The starting design is a nanobody against a bacterial DUF2442 domain-containing protein. Its long CDR3 loop lies along a target strand and a neighboring loop, CDR2 faces an acidic patch, and framework residues rest against aromatic side chains. All structures and binding effects here come from computer modelling, not from measurement.

Target sequence: MRKINAVRANDDWTLEIAFDDGAERRHDVKPLLGCEAFAGLKNIEIFRSIHNGGYFVEWDNEADLSADTLYIEGKVIQH

Starting nanobody: EVQLVESGGGVVQPGGSLRLSCAASGFSVGENSVYWYRQAAGIERELIASIKRSGRTFYVDSVKGRFTISRDNSENTMYLQMNSLRAEDTGLYYCAKNLPLNTRGWVTVEESRYWGQGTLVTVSS

Backbone model:
Amino acid sequence: MRKINAVRANDDWTLEIAFDDGAERRHDVKPLLGCEAFAGLKNIEIFRSIHNGGYFVEWDNEADLSADTLYIEGKVIQH
Amino acid sequence: EVQLVESGGGVVQPGGSLRLSCAASGFSVGENSVYWYRQAAGIERELIASIKRSGRTFYVDSVKGRFTISRDNSENTMYLQMNSLRAEDTGLYYCAKNLPLNTRGWVTVEESRYWGQGTLVTVSS
């Protein structure tokens, strides 16, 4: 199971995720905003309420994304 | 003021059972996501179980089938029933609740939670 070391919610509805193995990903949440479970994240204040659960990230409206989903579907950060 | 007070820890033989309690004040356990973590010596705290206000639960693989998270909203208390305990379950057990966050900064697990003081579980052969 992958663990999230740190997560950051950007004002453009993207996430940056640093994993415990040193991998980093950027994940665009905007395509998910059309889904009922994630629609509440259209409010930027809710999006910025993100919490690091270790094995997942979660928001105050109980939307969540697993660490594995973020690793597999996220884009590799180029720096 | 948010407080989380763990109790129910103790010494138990392998294969034994314990029930941990987390008495909460300053928030309702039924209206918040609440968590159990454990910390073995020399290791950072590890999430082991959670329950969302909707009732949806999560367990890490190492405890799935052996541990059960639950809550009693009338007593504002969360529980962890631990069965079939093993030596590797030894550690300090914490309950936790989300901090209210609204940030553009990086967020770690430690920065995402209010923490209790912990209750010690020792599984000794």

Numbering is sequential along each chain and follows no antibody scheme. Residues belong to the nanobody unless marked as the target's. Each candidate makes one substitution in the template, the best design so far, and is compared with it.

## Candidate 1: position 107

Problem: In CDR3, the backbone of V107 hydrogen-bonds to target N52 and the backbone of target V7. What does V to I at position 107 do?

Solution: Predicted binding is unchanged, and the template stays. Isoleucine keeps these bonds, probably because they depend little on the side chain.

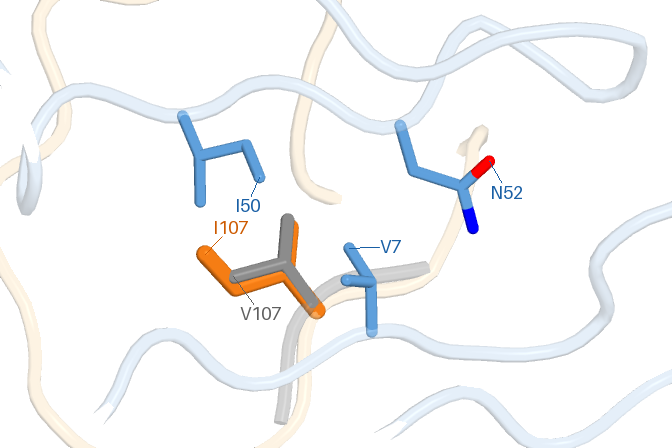
V to I at position 107 beside target V7, I50 and N52, with the old side chain gray, the new one orange and target residues blue. The close-ups each come from a single predicted structure, whose polar contacts are dashed; the description keeps to bonds found in a majority of the models.

## Candidate 2: position 99

Problem: L99, also in CDR3, hydrogen-bonds through its backbone to target H51. How does L to M at position 99 fare?

Solution: The calculation has no real preference, so leucine stays. Methionine makes the same bond, while N102 loses a hydrogen bond to target E45 at no apparent cost.

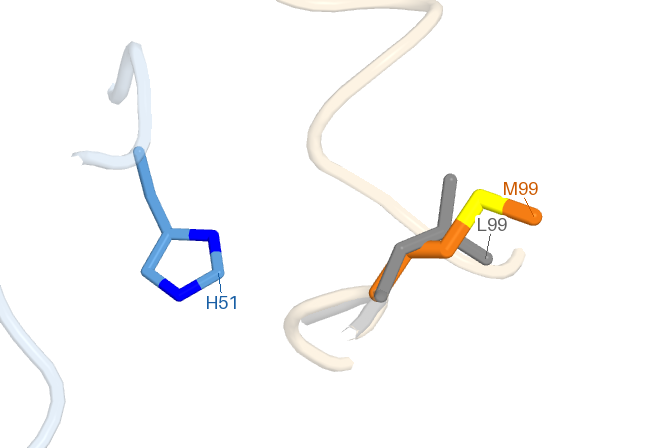
L to M at position 99, with target H51.

## Candidate 3: position 101

Problem: CDR3 residue L101 rests against target H51. What follows from L to T at position 101?

Solution: Predicted binding is about the same, and leucine is retained. Threonine still touches target H51 and adds hydrogen bonds to the backbone of target S49 and I50. These may only repay the cost of taking polar groups out of water.

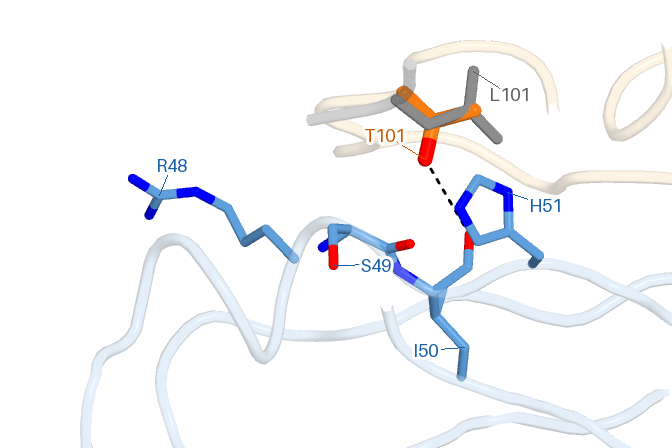
L to T at position 101, with target R48, S49, I50 and H51.

## Candidate 4: position 50

Problem: S50 in CDR2 only grazes target F56. Does S to H at position 50 matter?

Solution: The substitution is predicted to be neutral and is not kept. Histidine makes similarly faint contact, suggesting that its ring finds little extra surface to cover.

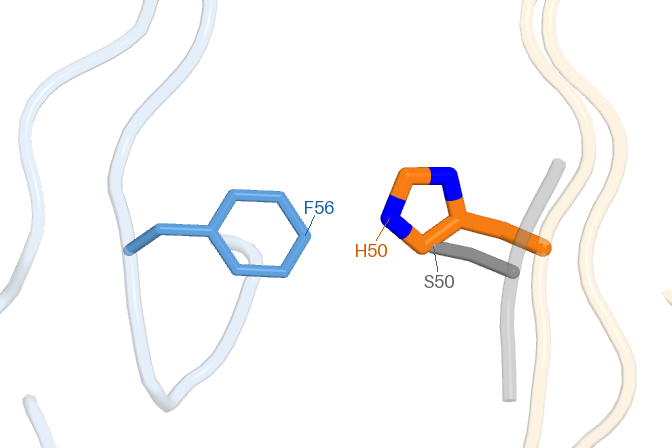
S to H at position 50, with target F56.

## Candidate 5: position 103

Problem: T103 in CDR3 shares a backbone-to-backbone hydrogen bond with target R48. What happens with T to S at position 103?

Solution: Predicted binding holds steady, and threonine stays. Serine loses the bond and just brushes target A9 and R48, so that bond alone seems dispensable.

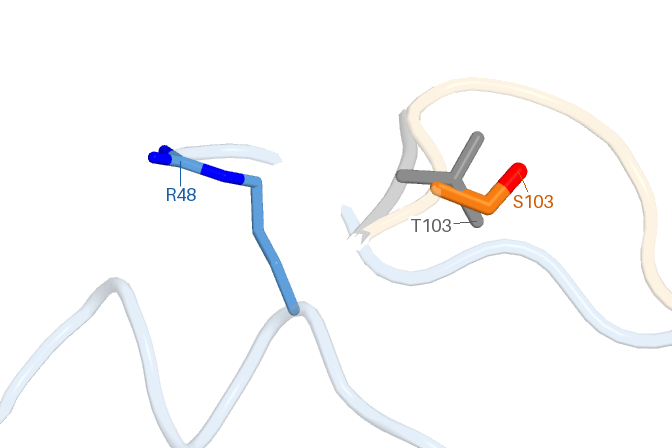
T to S at position 103, with target R48.

## Candidate 6: position 105

Problem: G105 in CDR3 makes only glancing contact with target V7 and R8. What does G to E at position 105 do?

Solution: It is predicted to improve binding, and this candidate becomes the template. The contacts do not explain why: glutamate touches the same residues just as lightly, and N102 loses its hydrogen bond to target E45. Longer-range attraction to target R8 is one possibility, and a less flexible loop is another.

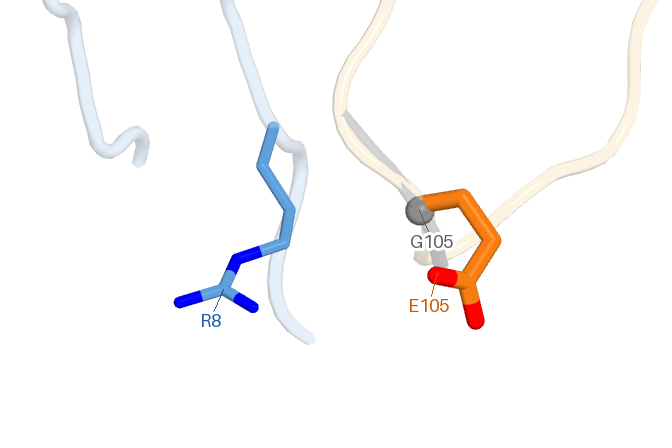
G to E at position 105, with target R8.

## Candidate 7: position 56

Problem: R56 in CDR2 forms a salt bridge with target D64. How does R to H at position 56 compare?

Solution: Predicted binding is unchanged, so arginine remains. Histidine has no consistent target contact, and K52 loses its salt bridge to target E58. These charge pairs may be worth little once competition from water is considered.

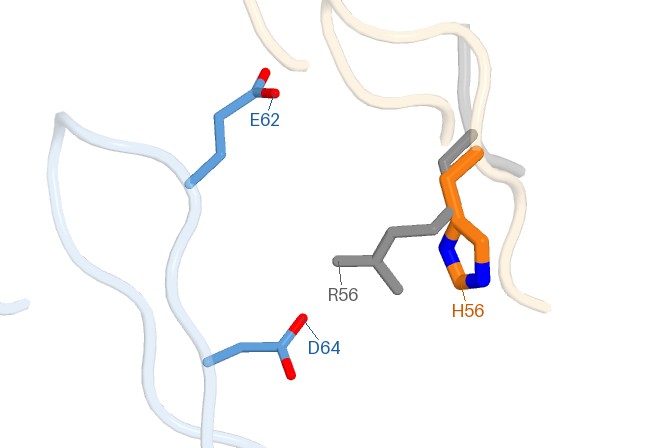
R to H at position 56, with target E62 and D64.

## Candidate 8: position 103

Problem: The template's T103 still bonds to the backbone of target R48. What about T to D at position 103?

Solution: Predicted binding is sharply reduced, and threonine stays. The model cannot place the nanobody reliably, leaving no contacts to interpret. Since serine is tolerated, the trouble may be aspartate's charge or shape, even with a target arginine nearby.

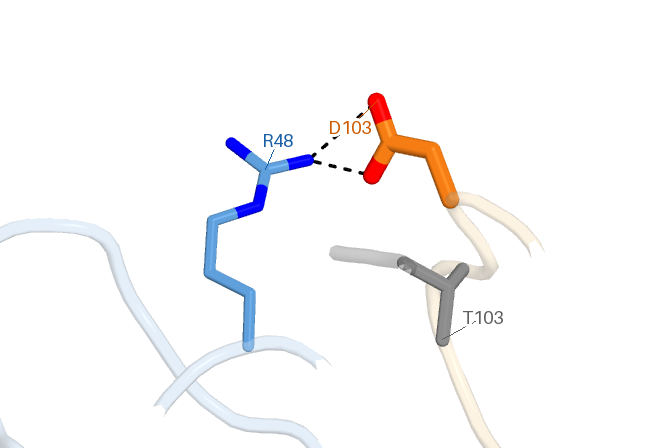
T to D at position 103, with target R48.

## Candidate 9: position 113

Problem: R113, near the end of CDR3, makes a salt bridge with target E58. What follows from R to Y at position 113?

Solution: The calculation strongly favors it, and Y113 joins E105 in the template. Tyrosine gives up the salt bridge and lies against target G53. Elsewhere, Y35 now packs against target F56, while Y37 and K52 gain hydrogen bonds to the backbone of target G53 and E62, respectively. Glycine leaves its backbone accessible to a flat ring, which may let the surrounding interface settle more closely.

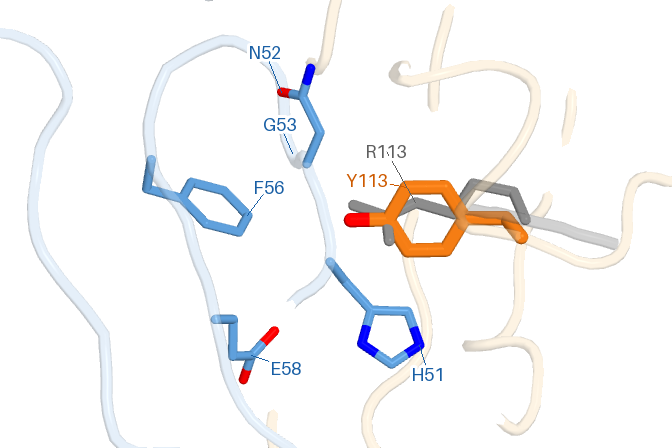
R to Y at position 113, with target H51, N52, G53, F56 and E58.

## Candidate 10: position 33

Problem: In this template, S33 of CDR1 hydrogen-bonds to target E62. How does S to H at position 33 fare?

Solution: It is predicted to impair binding and is dropped. Histidine hydrogen-bonds to target E58 and presses against target E58 and E62, but K52 and R53 lose their hydrogen bonds with target E62. The larger side chain probably crowds CDR2 out of position.

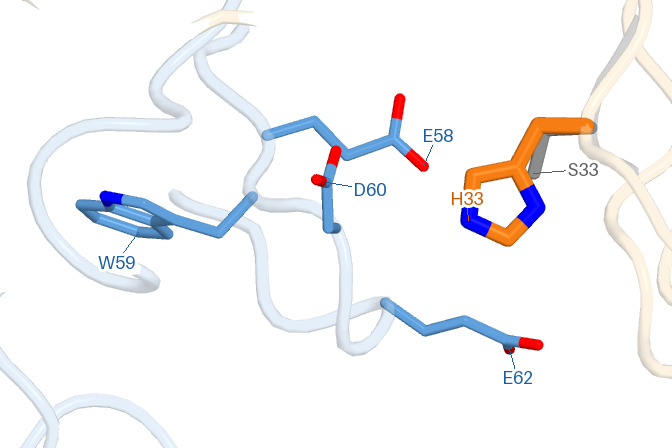
S to H at position 33, with target E58, W59, D60 and E62.

## Candidate 11: position 99

Problem: L99 meets target H51 through a backbone hydrogen bond. Does L to F at position 99 change anything?

Solution: Predicted binding is essentially the same, so leucine remains. The bond persists and the ring adds no contact, apparently having nothing to pack against.

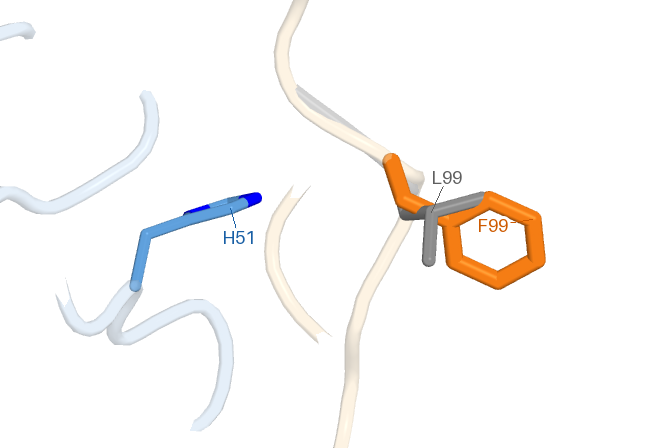
L to F at position 99, with target H51.

## Candidate 12: position 106

Problem: W106 in CDR3 spreads across target strand residues A6, V7, R8, E16 and I17. What does W to Y at position 106 do?

Solution: The calculation rates it level with the template, which keeps tryptophan. Tyrosine loses target I17 but covers the rest and hydrogen-bonds to target E16, plausibly an even trade.

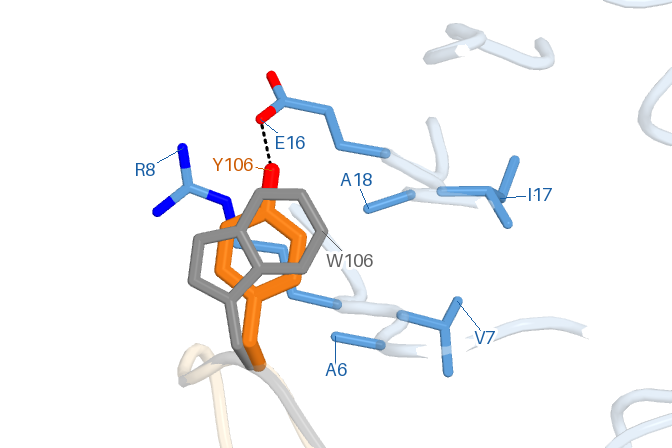
W to Y at position 106, with target A6, V7, R8, E16, I17 and A18.

## Candidate 13: position 109

Problem: V109 in CDR3 sits against target N52. What happens with V to T at position 109?

Solution: Predicted binding is unchanged, and valine stays. Threonine keeps the packing and adds hydrogen bonds to target N52 and the backbone of target N52 and G54. Its valine-like shape may matter more than its hydroxyl.

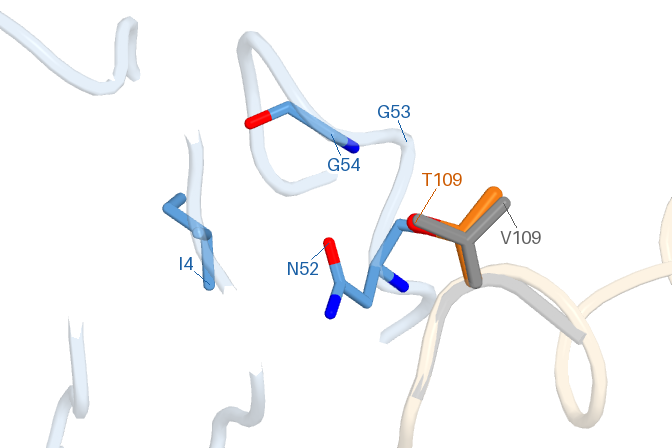
V to T at position 109, with target I4, N52, G53 and G54.

## Candidate 14: position 107

Problem: The V107 backbone still bonds to target V7 and N52. With E105 and Y113 present, how does V to I at position 107 fare?

Solution: It is again predicted to be neutral, and valine is retained. The bonds survive, suggesting that either branched side chain supports this backbone arrangement.

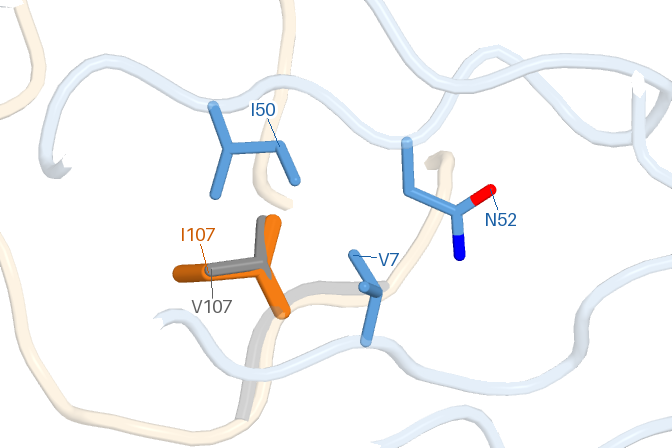
V to I at position 107, with target V7, I50 and N52.

## Candidate 15: position 99

Problem: L99 holds its backbone hydrogen bond to target H51. What about L to V at position 99?

Solution: No real change in binding is predicted, so the template stands. Valine preserves the bond, and branching closer to the backbone seems harmless here.

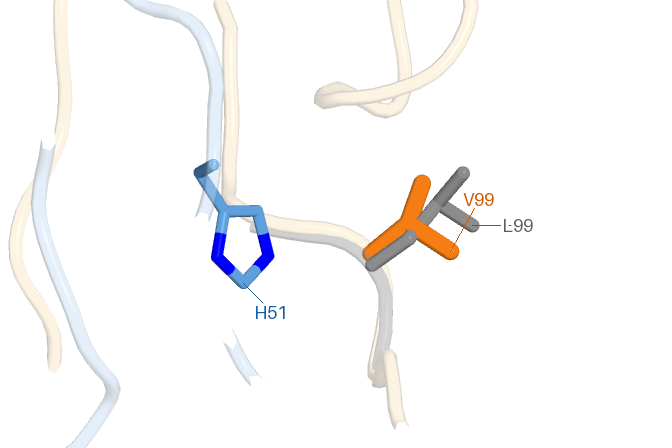
L to V at position 99, with target H51.

## Candidate 16: position 109

Problem: V109 leans on target N52. What follows from V to Y at position 109?

Solution: The calculation strongly disfavors it, and valine stays. Tyrosine touches target N52 and reaches target K3, but Y35 loses its packing with target F56, as does V60 with target Y55. Since threonine fits, the ring's bulk probably pushes other parts of the interface apart.

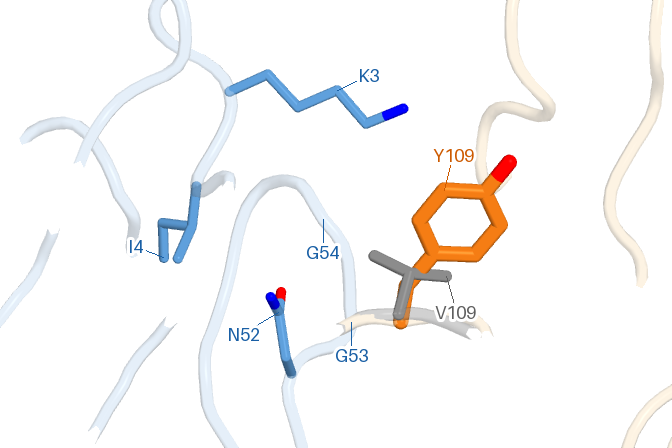
V to Y at position 109, with target K3, I4, N52, G53 and G54.

## Candidate 17: position 112

Problem: S112 in CDR3 contacts target H51 and N52, hydrogen-bonding to the latter's backbone. What does S to Y at position 112 do?

Solution: Predicted binding is greatly reduced, so serine remains. Tyrosine makes only a hydrogen bond from its backbone to target H51. Although F58 gains packing against target Y55 and F56, Y37 and Y113 lose their contacts with target G53, and V109 leaves target N52. The ring likely wedges the nanobody away from this loop.

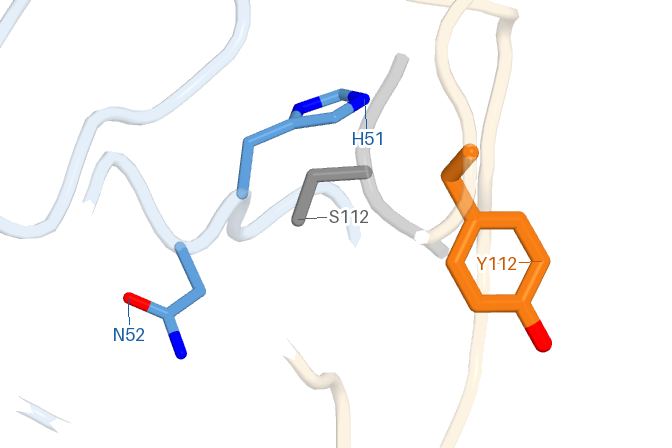
S to Y at position 112, with target H51 and N52.

## Candidate 18: position 99

Problem: The L99 backbone remains bonded to target H51. How does L to S at position 99 compare?

Solution: Predicted binding is unchanged, and leucine stays. Serine keeps the bond, as methionine, phenylalanine and valine do, so the backbone appears to do the work here.

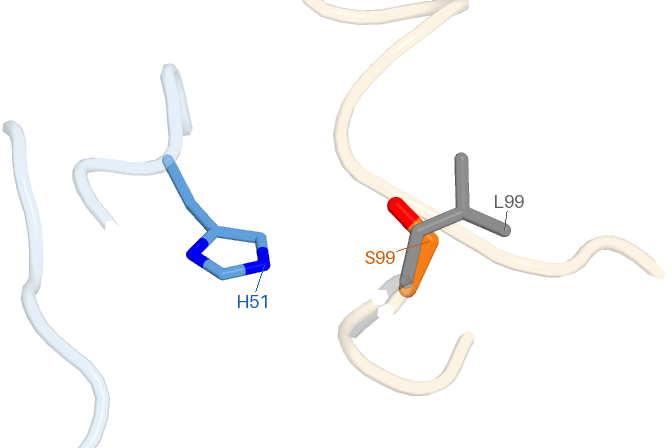
L to S at position 99, with target H51.

## Candidate 19: position 52

Problem: K52 in CDR2 forms salt bridges with target E58 and D64, and also packs against target E62 and hydrogen-bonds to its backbone. What happens with K to N at position 52?

Solution: The calculation shows no clear preference, so lysine is kept. Asparagine retains only the packing, while E46 gains a hydrogen bond to target Y55. As at position 56, the salt bridges seem to add little overall.

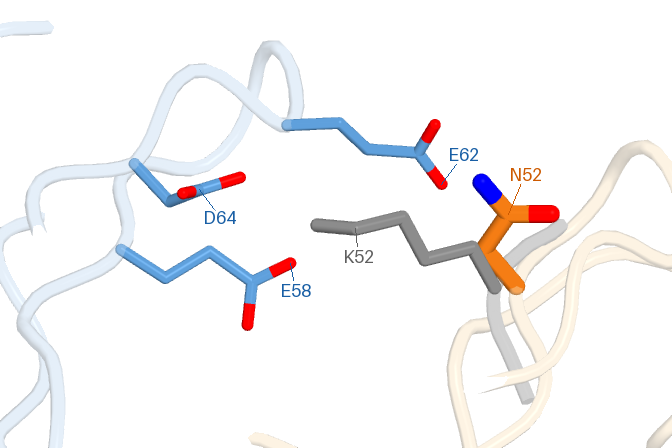
K to N at position 52, with target E58, E62 and D64.

## What this target wants

The best design carries G to E at position 105 and R to Y at position 113, and its predicted binding is far better than the start's, with a confidently modelled interface.

Final nanobody: EVQLVESGGGVVQPGGSLRLSCAASGFSVGENSVYWYRQAAGIERELIASIKRSGRTFYVDSVKGRFTISRDNSENTMYLQMNSLRAEDTGLYYCAKNLPLNTREWVTVEESYYWGQGTLVTVSS

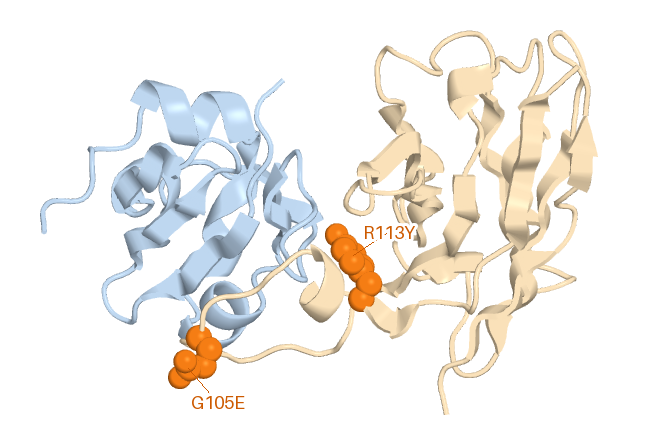
The final complex, with the target pale blue, the nanobody pale orange and the substituted side chains E105 and Y113 as orange spheres.

The predictions favor a close fit around the target's H51 to G53 loop and nearby target F56. That means tyrosine at position 113, supported by Y35 and Y37, a small serine at 112, and a compact valine or threonine at 109. Along the target's strands, they favor an aromatic tryptophan or tyrosine at 106 and glutamate over glycine at 105.

Positions 99 and 107 bond through their backbones, and the calculation accepts varied side chains at 99 and either valine or isoleucine at 107. The salt bridges from position 52 or 56 can be given up, one position at a time, with little predicted effect, and extra hydrogen bonds at 101 or 109 bring no clear gain.

What the predictions disfavor is aspartate at 103, where neutral threonine or serine serves, and bulky rings at 33, 109 and 112, which make contacts of their own but cost others across the interface.